Sequence variants of a nanobody modelled against a ketosteroid isomerase-like protein

The target is a bacterial ketosteroid isomerase-like protein: MENAIAGLARRYFDAFQAADRAAMEALLAPDFTFTSPFDDHISREAYFTRCWPHAGSFRFRDDKAIFVDGSNCVIVYETEGKSGGTFRNAELFRFADGQLRSIDVFFGFIPKEILKQSD

The starting nanobody, numbered sequentially along its chain, is: QLQLVESGGGLVQAGGSMRLSCAASGTISDYIMGWHRQAPGKQRELVAKILLDVTRYDDSVKGRFTISRDNTKNTVYLQMNSLKVEDTAVYYCAARLWFFPTKKYWGQGTQVTVSS

Co-folded model of the target and the binder:
Amino acid sequence: MENAIAGLARRYFDAFQAADRAAMEALLAPDFTFTSPFDDHISREAYFTRCWPHAGSFRFRDDKAIFVDGSNCVIVYETEGKSGGTFRNAELFRFADGQLRSIDVFFGFIPKEILKQSD
Amino acid sequence: QLQLVESGGGLVQAGGSMRLSCAASGTISDYIMGWHRQAPGKQRELVAKILLDVTRYDDSVKGRFTISRDNTKNTVYLQMNSLKVEDTAVYYCAARLWFFPTKKYWGQGTQVTVSS
């Protein structure tokens, strides 16, 4: 039986994969922040401007590893990529009051190795 | 979707310097940004590219050219120092999402002419 926090985390990935803007707006808290190697604590508005345009571009494998501790979880996932490319990341989700307060993204790859690939 | 507009090209004497700019129509933080060049009668070739703060250069420009980016201005730059006649080319800005290799966006190019 899946934890409620794990269920909310799966709803995030489902909404992102489906490009379901309304579902994502319902899930993200008003004070939501997003952090990645590219962005440091960007606002909910900036997330929808800078990250959301990529929604629907990923297919996520069904076998996500989700580790819950209280109202937080870490998700390790893998994408399938449209042209055969795949990558794996870890993301830390922090929830409050049934909404996602923040995401921290950690790359499962090395950017320098990505740049060695041909254009 | 993403549109790229280069500027800063022109005529410069050998040994001189020039800075190219590439303004993007949207957020570039998730893109591998790059500069390519095409001399008359030659194939377009990579000059430099950048992802996050990590860079890679063609050997012919290493030590002379520097690629950089300003994500708040959606702009990428190419600082070209110690210019040589053989650097004469049309310089193109390019963008490709690091996680989605099949789609690449190109600018229309800016001419750089290095005179002896």
């Amino acid at each position: 039986m899946e934890n409620a926090i794990a269920g909310l985390a799966r709803r995030y990935f489902d909404a992102f994969q489906a490009a379901d803007r309304a579902a994502m707006e319902a899930l993200l808290a008003p004070d939501f922040t997003f952090t990645s190697p590219f962005d440091d604590h960007i606002s909910r508005e900036a997330y929808f401007t800078r990250c959301w345009p990529h929604a629907g571009s990923f297919r996520f494998r069904d076998d996500k590893a989700i580790f819950v501790d209280g109202s937080n979880c870490v998700i390790v996932y893998e994408t399938e990529g449209k042209s055969g490319g795949t990558f794996r990341n870890a993301e830390l989700f922090r929830f409050a009051d049934g909404q996602l307060r923040s995401i921290d993204v950690f790359f499962g790859f090395i950017p320098k190795e990505i740049l060695k690939q041909s254009d | 979707q993403l549109q790229l507009v280069e500027s800063g090209g022109g005529l410069v004497q050998a040994g001189g310097s020039m800075r190219l700019s590439c303004a993007a129509s949207g957020t570039i933080s998730d893109y591998i940004m790059g500069w390519h060049r095409q001399a008359p009668g030659k194939q377009r070739e990579l000059v430099a590219k950048i992802l996050l703060d990590v860079t890679r250069y063609d050997d012919s420009v290493k030590g002379r050219f520097t690629i950089s980016r300003d994500n708040t201005k959606n702009t990428v730059y190419l600082q070209m120092n110690s210019l040589k006649v053989e650097d004469t080319a049309v310089y193109y800005c390019a963008a490709r999402l690091w996680f989605f290799p099949t789609k690449k966006y190109w600018g229309q190019g800016t001419q750089v002419t290095v005179s002896s």

All structures and binding outcomes described here are computed predictions, and none has been measured.

The first design carries T27Y/I32M in CDR1, where T27 rests against target R50 and I32 against target L115. Predicted binding is essentially unchanged, and the starting sequence is retained. Y27 keeps the R50 contact and adds a hydrogen bond to target D39, M32 still meets L115, and binder P101 reaches target G85. Either these additions are worth little or the two mutations offset each other.

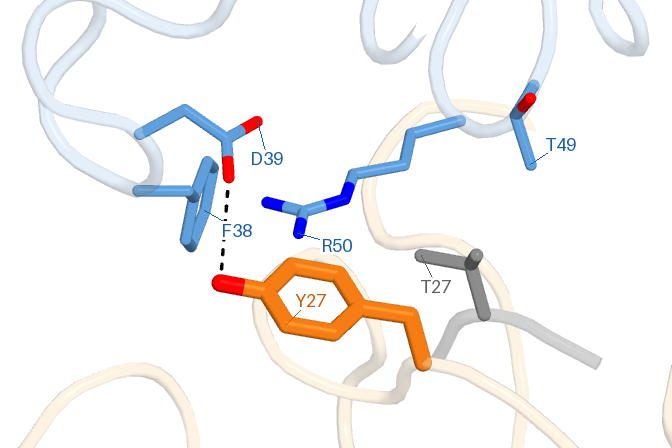
T27Y beside target F38, D39, T49 and R50, with the old side chain gray, the new one orange and target residues blue. Throughout, dashed lines are the polar contacts of just the one model drawn; the text goes by what most predictions agree on, which may be fewer bonds.

W98G removes a CDR3 tryptophan that lies among target F38, F87, F107 and F109. The result is a predicted loss, so W98 stays. The variant cannot be placed reliably on the target. Glycine presumably leaves this aromatic cluster unfilled and may also loosen the loop.

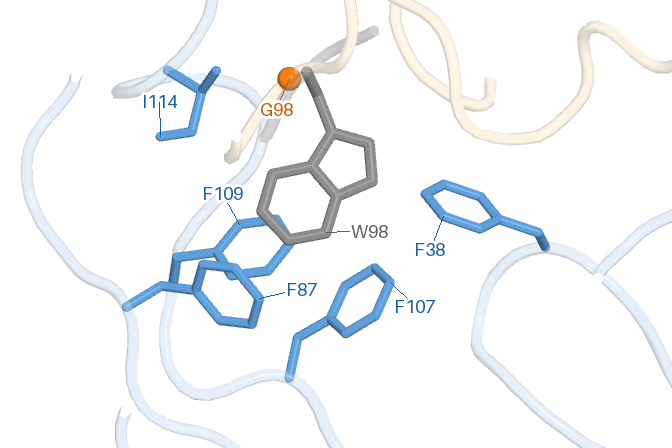
W98G with target F38, F87, F107, F109 and I114.

S29W enlarges a CDR1 serine that contacts target F38. Predicted affinity holds level, and the mutation is not kept. W29 spreads across target F38, D39 and R50, which suggests that covering more of this partly charged patch brings little net benefit.

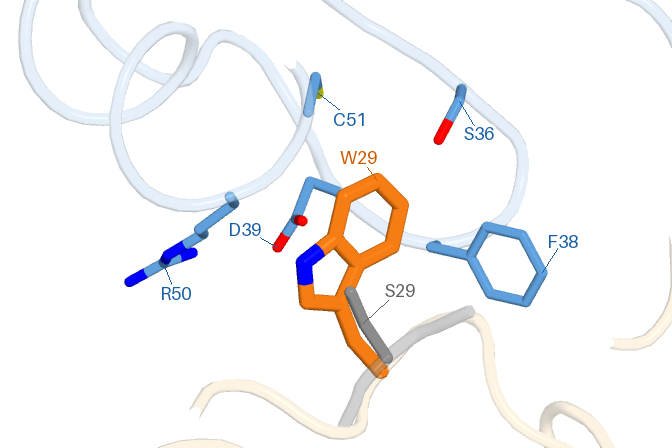
S29W with target S36, F38, D39, R50 and C51.

F100D replaces a CDR3 phenylalanine that only grazes target S57. Predicted binding is improved, making this the best design so far. D100 is also peripheral, brushing target S83 and G84, so direct contacts do not explain the gain. A carboxylate may simply suit a largely exposed position better than a hydrophobic ring.

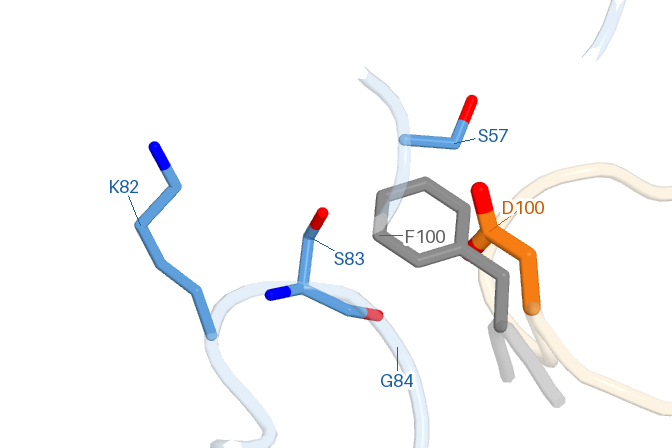
F100D with target S57, K82, S83 and G84.

On that background, Y31R/I32V alters Y31, which has no persistent target contact, and I32, which touches target L115. Predicted affinity increases, and both mutations are carried forward. R31 likewise has no steady partner, and V32 remains against L115. Elsewhere, binder V54 gains contact with target P111, binder R96 hydrogen bonds to the backbone of target I114, and binder D30 settles against target F38 and is no longer near the like charge of target D39. A small repositioning may be responsible, but neither mutation can be credited alone.

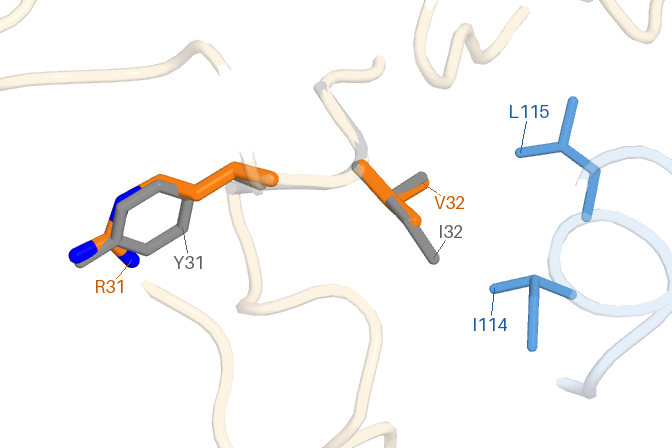
Y31R/I32V with target I114 and L115.

R96Q changes the CDR3 arginine that now hydrogen bonds to target Q117 and the I114 backbone. The mutation is predicted to destabilize the complex and is dropped. Q96 makes no lasting contact, while binder R56 trades its packing against target K116 for a hydrogen bond to the target L115 backbone. Glutamine probably lacks the reach or charge to engage this end of the target.

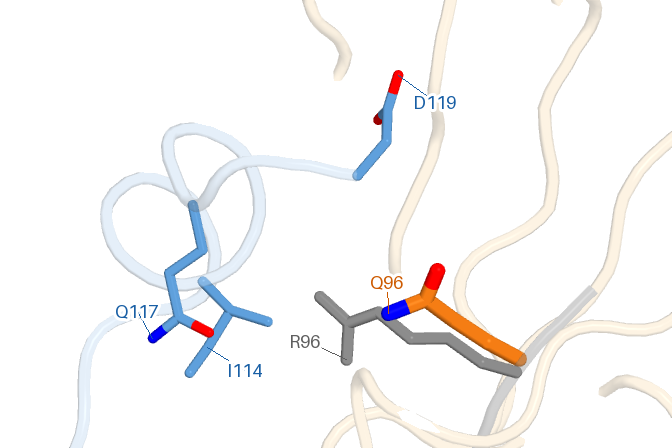
R96Q with target I114, Q117 and D119.

R96Y puts an aromatic ring in place of the same arginine and its bonds to target I114 and Q117. Predicted binding is again reduced, and R96 is retained. Y96 only skims target D119, and binder R56 shifts as before. Since neither an amide nor a bulky phenol substitutes, the position appears to prefer a long, positively charged hydrogen bond donor.

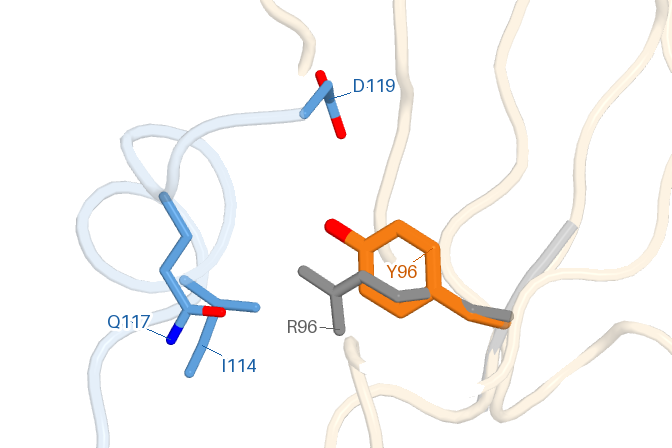
R96Y with target I114, Q117 and D119.

V54A trims a CDR2 valine lying against target P111, K112 and L115. This gives a predicted gain and becomes the best design so far. A54 keeps P111 and K112 but not L115, and binder R96 loses its hydrogen bond to the target I114 backbone. Fewer contacts do not readily explain an improvement, although a smaller side chain may let CDR2 sit more comfortably against this target helix.

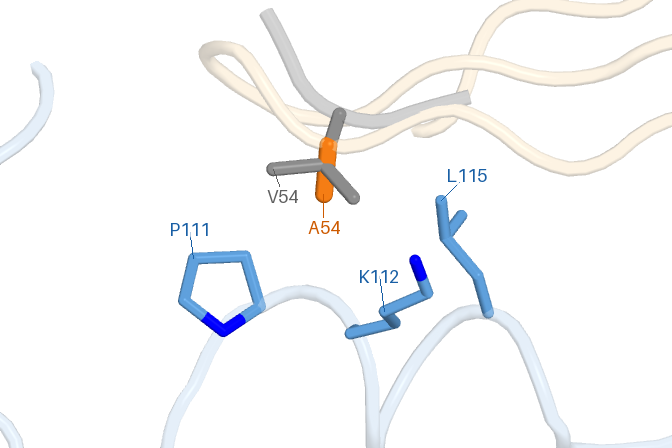
V54A with target P111, K112 and L115.

T102S removes a methyl group from a CDR3 threonine with no consistent target contact. There is no appreciable change in predicted binding, and T102 stays. S102 makes only glancing contact with target S83, as might be expected of a conservative change at the margin of the interface.

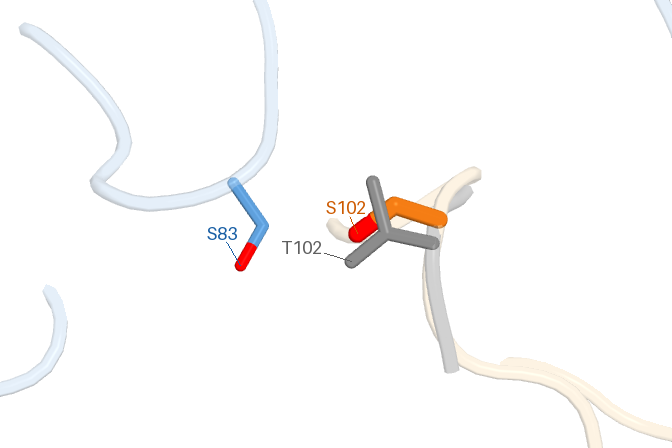
T102S with target S83.

R56L/F99Y alters two loops: R56 in CDR2 contacts target L115 and K116, and F99 in CDR3 contacts target H54, S57 and F58. Predicted affinity is about the same, so neither mutation is adopted. L56 lies against target K112 and L115, Y99 preserves the ring's contacts and adds a hydrogen bond to H54, and binder R96 forms a salt bridge with target D119. Both replacements seem tolerated, though opposing effects cannot be excluded.

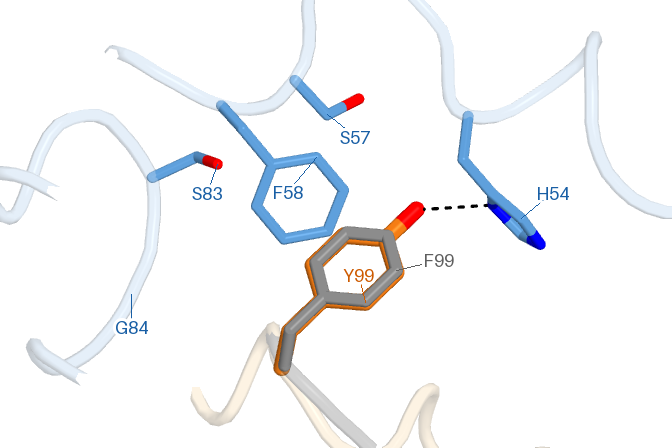
F99Y with target H54, S57, F58, S83 and G84.

L52R introduces a charge at a CDR2 leucine that touches target P37, F38 and P111. Predicted affinity decreases, and L52 is kept. R52 stays against P37 and hydrogen bonds to its backbone, but gives up F38 and P111. The polar bond apparently cannot repay the lost nonpolar packing against these rings.

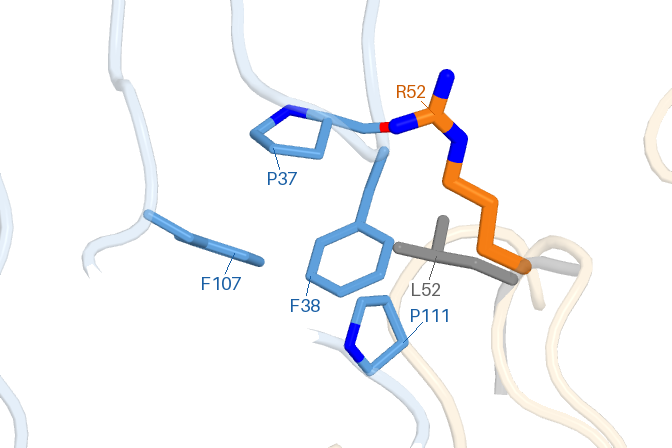
L52R with target P37, F38, F107 and P111.

L51D/T55G changes L51, which nestles among target F38, P111, I114 and L115, and T55, which lightly brushes target K112 and L115. The predicted loss is large, and the pair is discarded. No dependable binding geometry emerges for this design. Placing a carboxylate in a hydrophobic site is a likely cause, but glycine could also make CDR2 more flexible, and the effects are not separated.

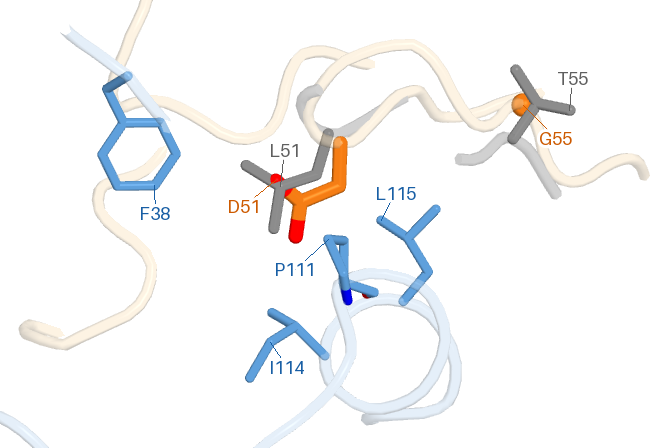
L51D/T55G, laid onto the earlier design's pose, with target F38, P111, I114 and L115.

R56S shortens the arginine that lies along target L115 and K116. Predicted binding is effectively unchanged, and R56 remains. S56 still touches L115, and binder R96 regains its hydrogen bond to the target I114 backbone. Together with the earlier leucine variant, this suggests that position 56 needs neither length nor positive charge.

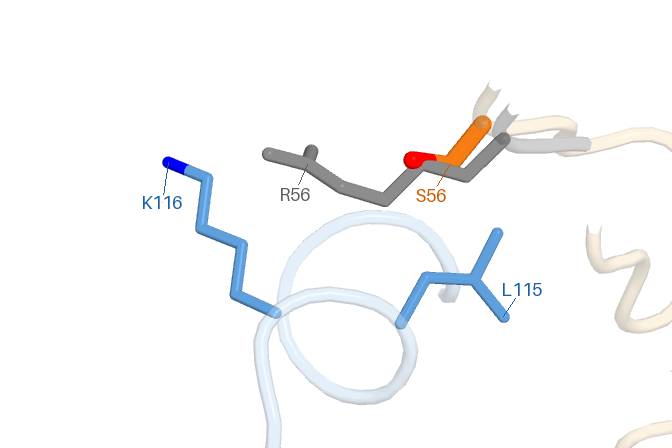
R56S with target L115 and K116.

L51Y, made alone, exchanges the leucine among target F38, P111, I114 and L115 for tyrosine. It is predicted to destabilize the complex greatly and is rejected. Y51 touches the same residues, but binder V32 loses contact with target L115. The larger, rigid ring may wedge the surfaces apart. With the aspartate-containing design, this points to a site that is selective for both shape and nonpolar character.

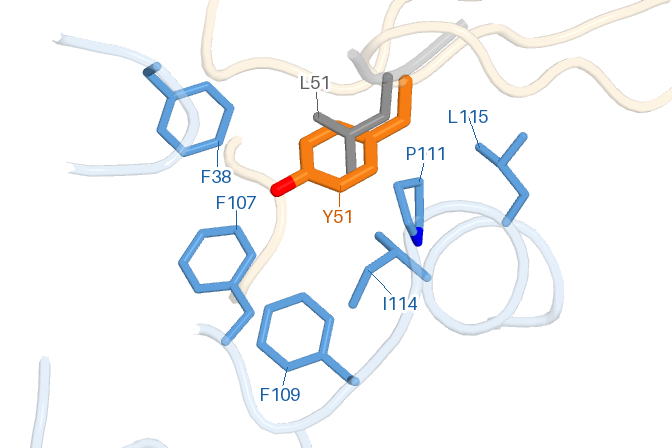
L51Y with target F38, F107, F109, P111, I114 and L115.

T55Y places a large ring at the threonine on the fringe of target K112 and L115. Predicted affinity scarcely moves, so T55 is retained. Y55 engages those residues no more closely, although the hydrogen bond from binder R96 to the target I114 backbone returns. The extra bulk probably lies mostly outside the interface.

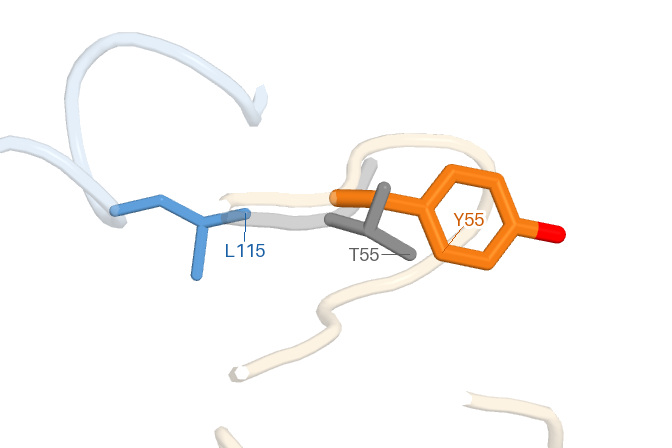
T55Y with target L115.

F99D substitutes an acid for the ring that contacts target H54, S57 and F58. Predicted binding is reduced, and F99 stays. D99 still meets H54 and F58 and hydrogen bonds to H54, while binder R96 and D100 form salt bridges with target D119 and K82, respectively. These polar additions seem insufficient to offset losing the aromatic surface, which tyrosine preserves, and partly burying a charge.

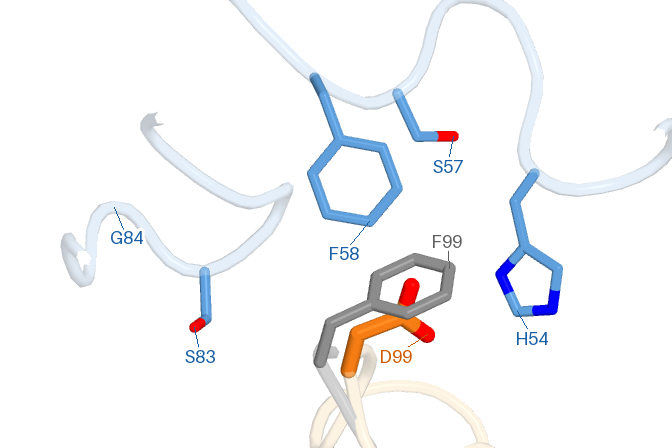
F99D with target H54, S57, F58, S83 and G84.

D30L replaces a CDR1 aspartate that rests on target F38 and hydrogen bonds to target H54. Predicted affinity decreases sharply, and D30 is kept. L30 touches both residues but cannot make that bond. Binder T27 and S29 gain hydrogen bonds to target R50 and H54, respectively, yet binder W98 loses target F38, and binder F99 exchanges target H54 for F87. The aspartate's bond may therefore help hold both CDR1 and CDR3 in register.

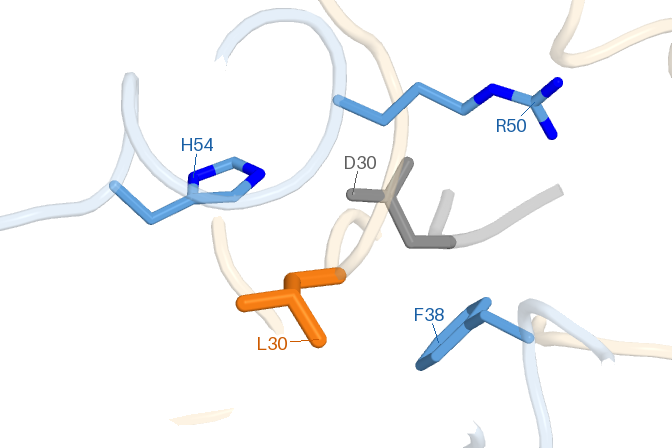
D30L with target F38, R50 and H54.

D100F restores the starting residue where the aspartate has only a faint contact with target S83. The outcome is a predicted loss, and D100 is retained. F100 lies more firmly against target S83 and G84, so the amount of contact again fails to explain the ranking. The preference for aspartate holds in both backgrounds, plausibly because this site is largely open to solvent.

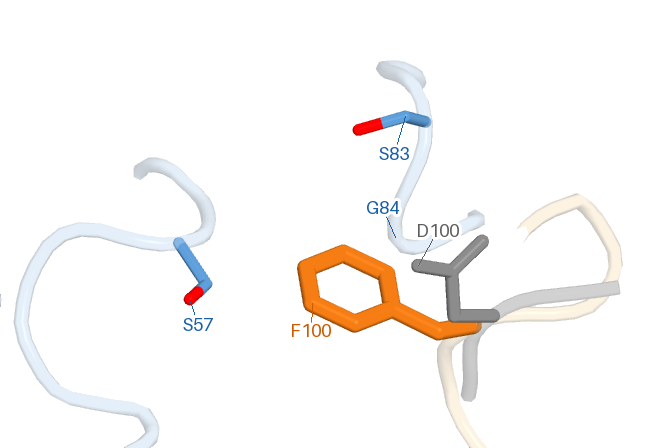
D100F with target S57, S83 and G84.

P101L exchanges a CDR3 proline that just reaches target Q117. Predicted binding is comparable, and the mutation is not adopted. L101 contacts target G84 and Q117, but a glycine and a polar side chain in target loops probably offer leucine little hydrophobic surface to bury.

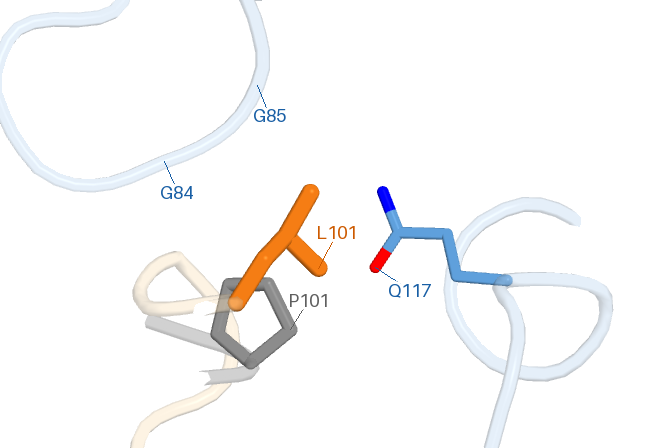
P101L with target G84, G85 and Q117.

The best design overall carries Y31R/I32V/V54A/F100D. Its predicted binding is greatly improved over the start, and its interface is modelled with moderate confidence.

Its sequence is: QLQLVESGGGLVQAGGSMRLSCAASGTISDRVMGWHRQAPGKQRELVAKILLDATRYDDSVKGRFTISRDNTKNTVYLQMNSLKVEDTAVYYCAARLWFDPTKKYWGQGTQVTVSS

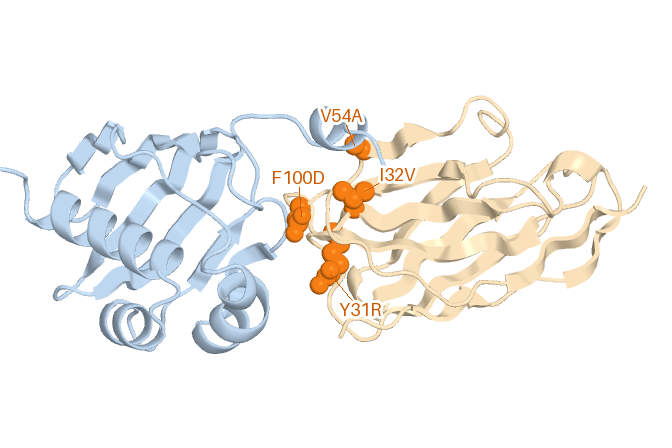
The final complex, with the target pale blue, the binder pale orange and the side chains changed by Y31R/I32V/V54A/F100D as orange spheres.

The predictions favor a binder that covers the target's phenylalanine cluster and the nonpolar face of its P111 to L115 helix with closely fitting hydrophobic side chains. Binder position 51 does best with leucine among target F38, P111, I114 and L115, and position 52 with leucine against target P37, F38 and P111. Binder W98 supplies a large ring for the phenylalanines, and position 99 favors an aromatic residue against target H54, S57 and F58.

Among the binder's polar residues, the predictions favor aspartate at 30, hydrogen bonded to target H54, and arginine at 96, although that arginine's contacts vary and are not a steady feature of the final interface. Binder K49 hydrogen bonds to the backbone of target L115 and Q117, but its importance is untested. Alanine is preferred to valine at binder position 54, aspartate to phenylalanine at 100, and R31 with V32 to the original pair.

The changes to avoid are aromatic bulk and probably charge at binder position 51, arginine at 52, aspartate at 99, removal of the ring at 98, and loss of the charged groups at 30 and 96. The substitutions tried at binder positions 27, 29, 55, 56, 101 and 102, some in pairs, leave predicted affinity about level, so added contact at these sites is not in itself a predicted gain.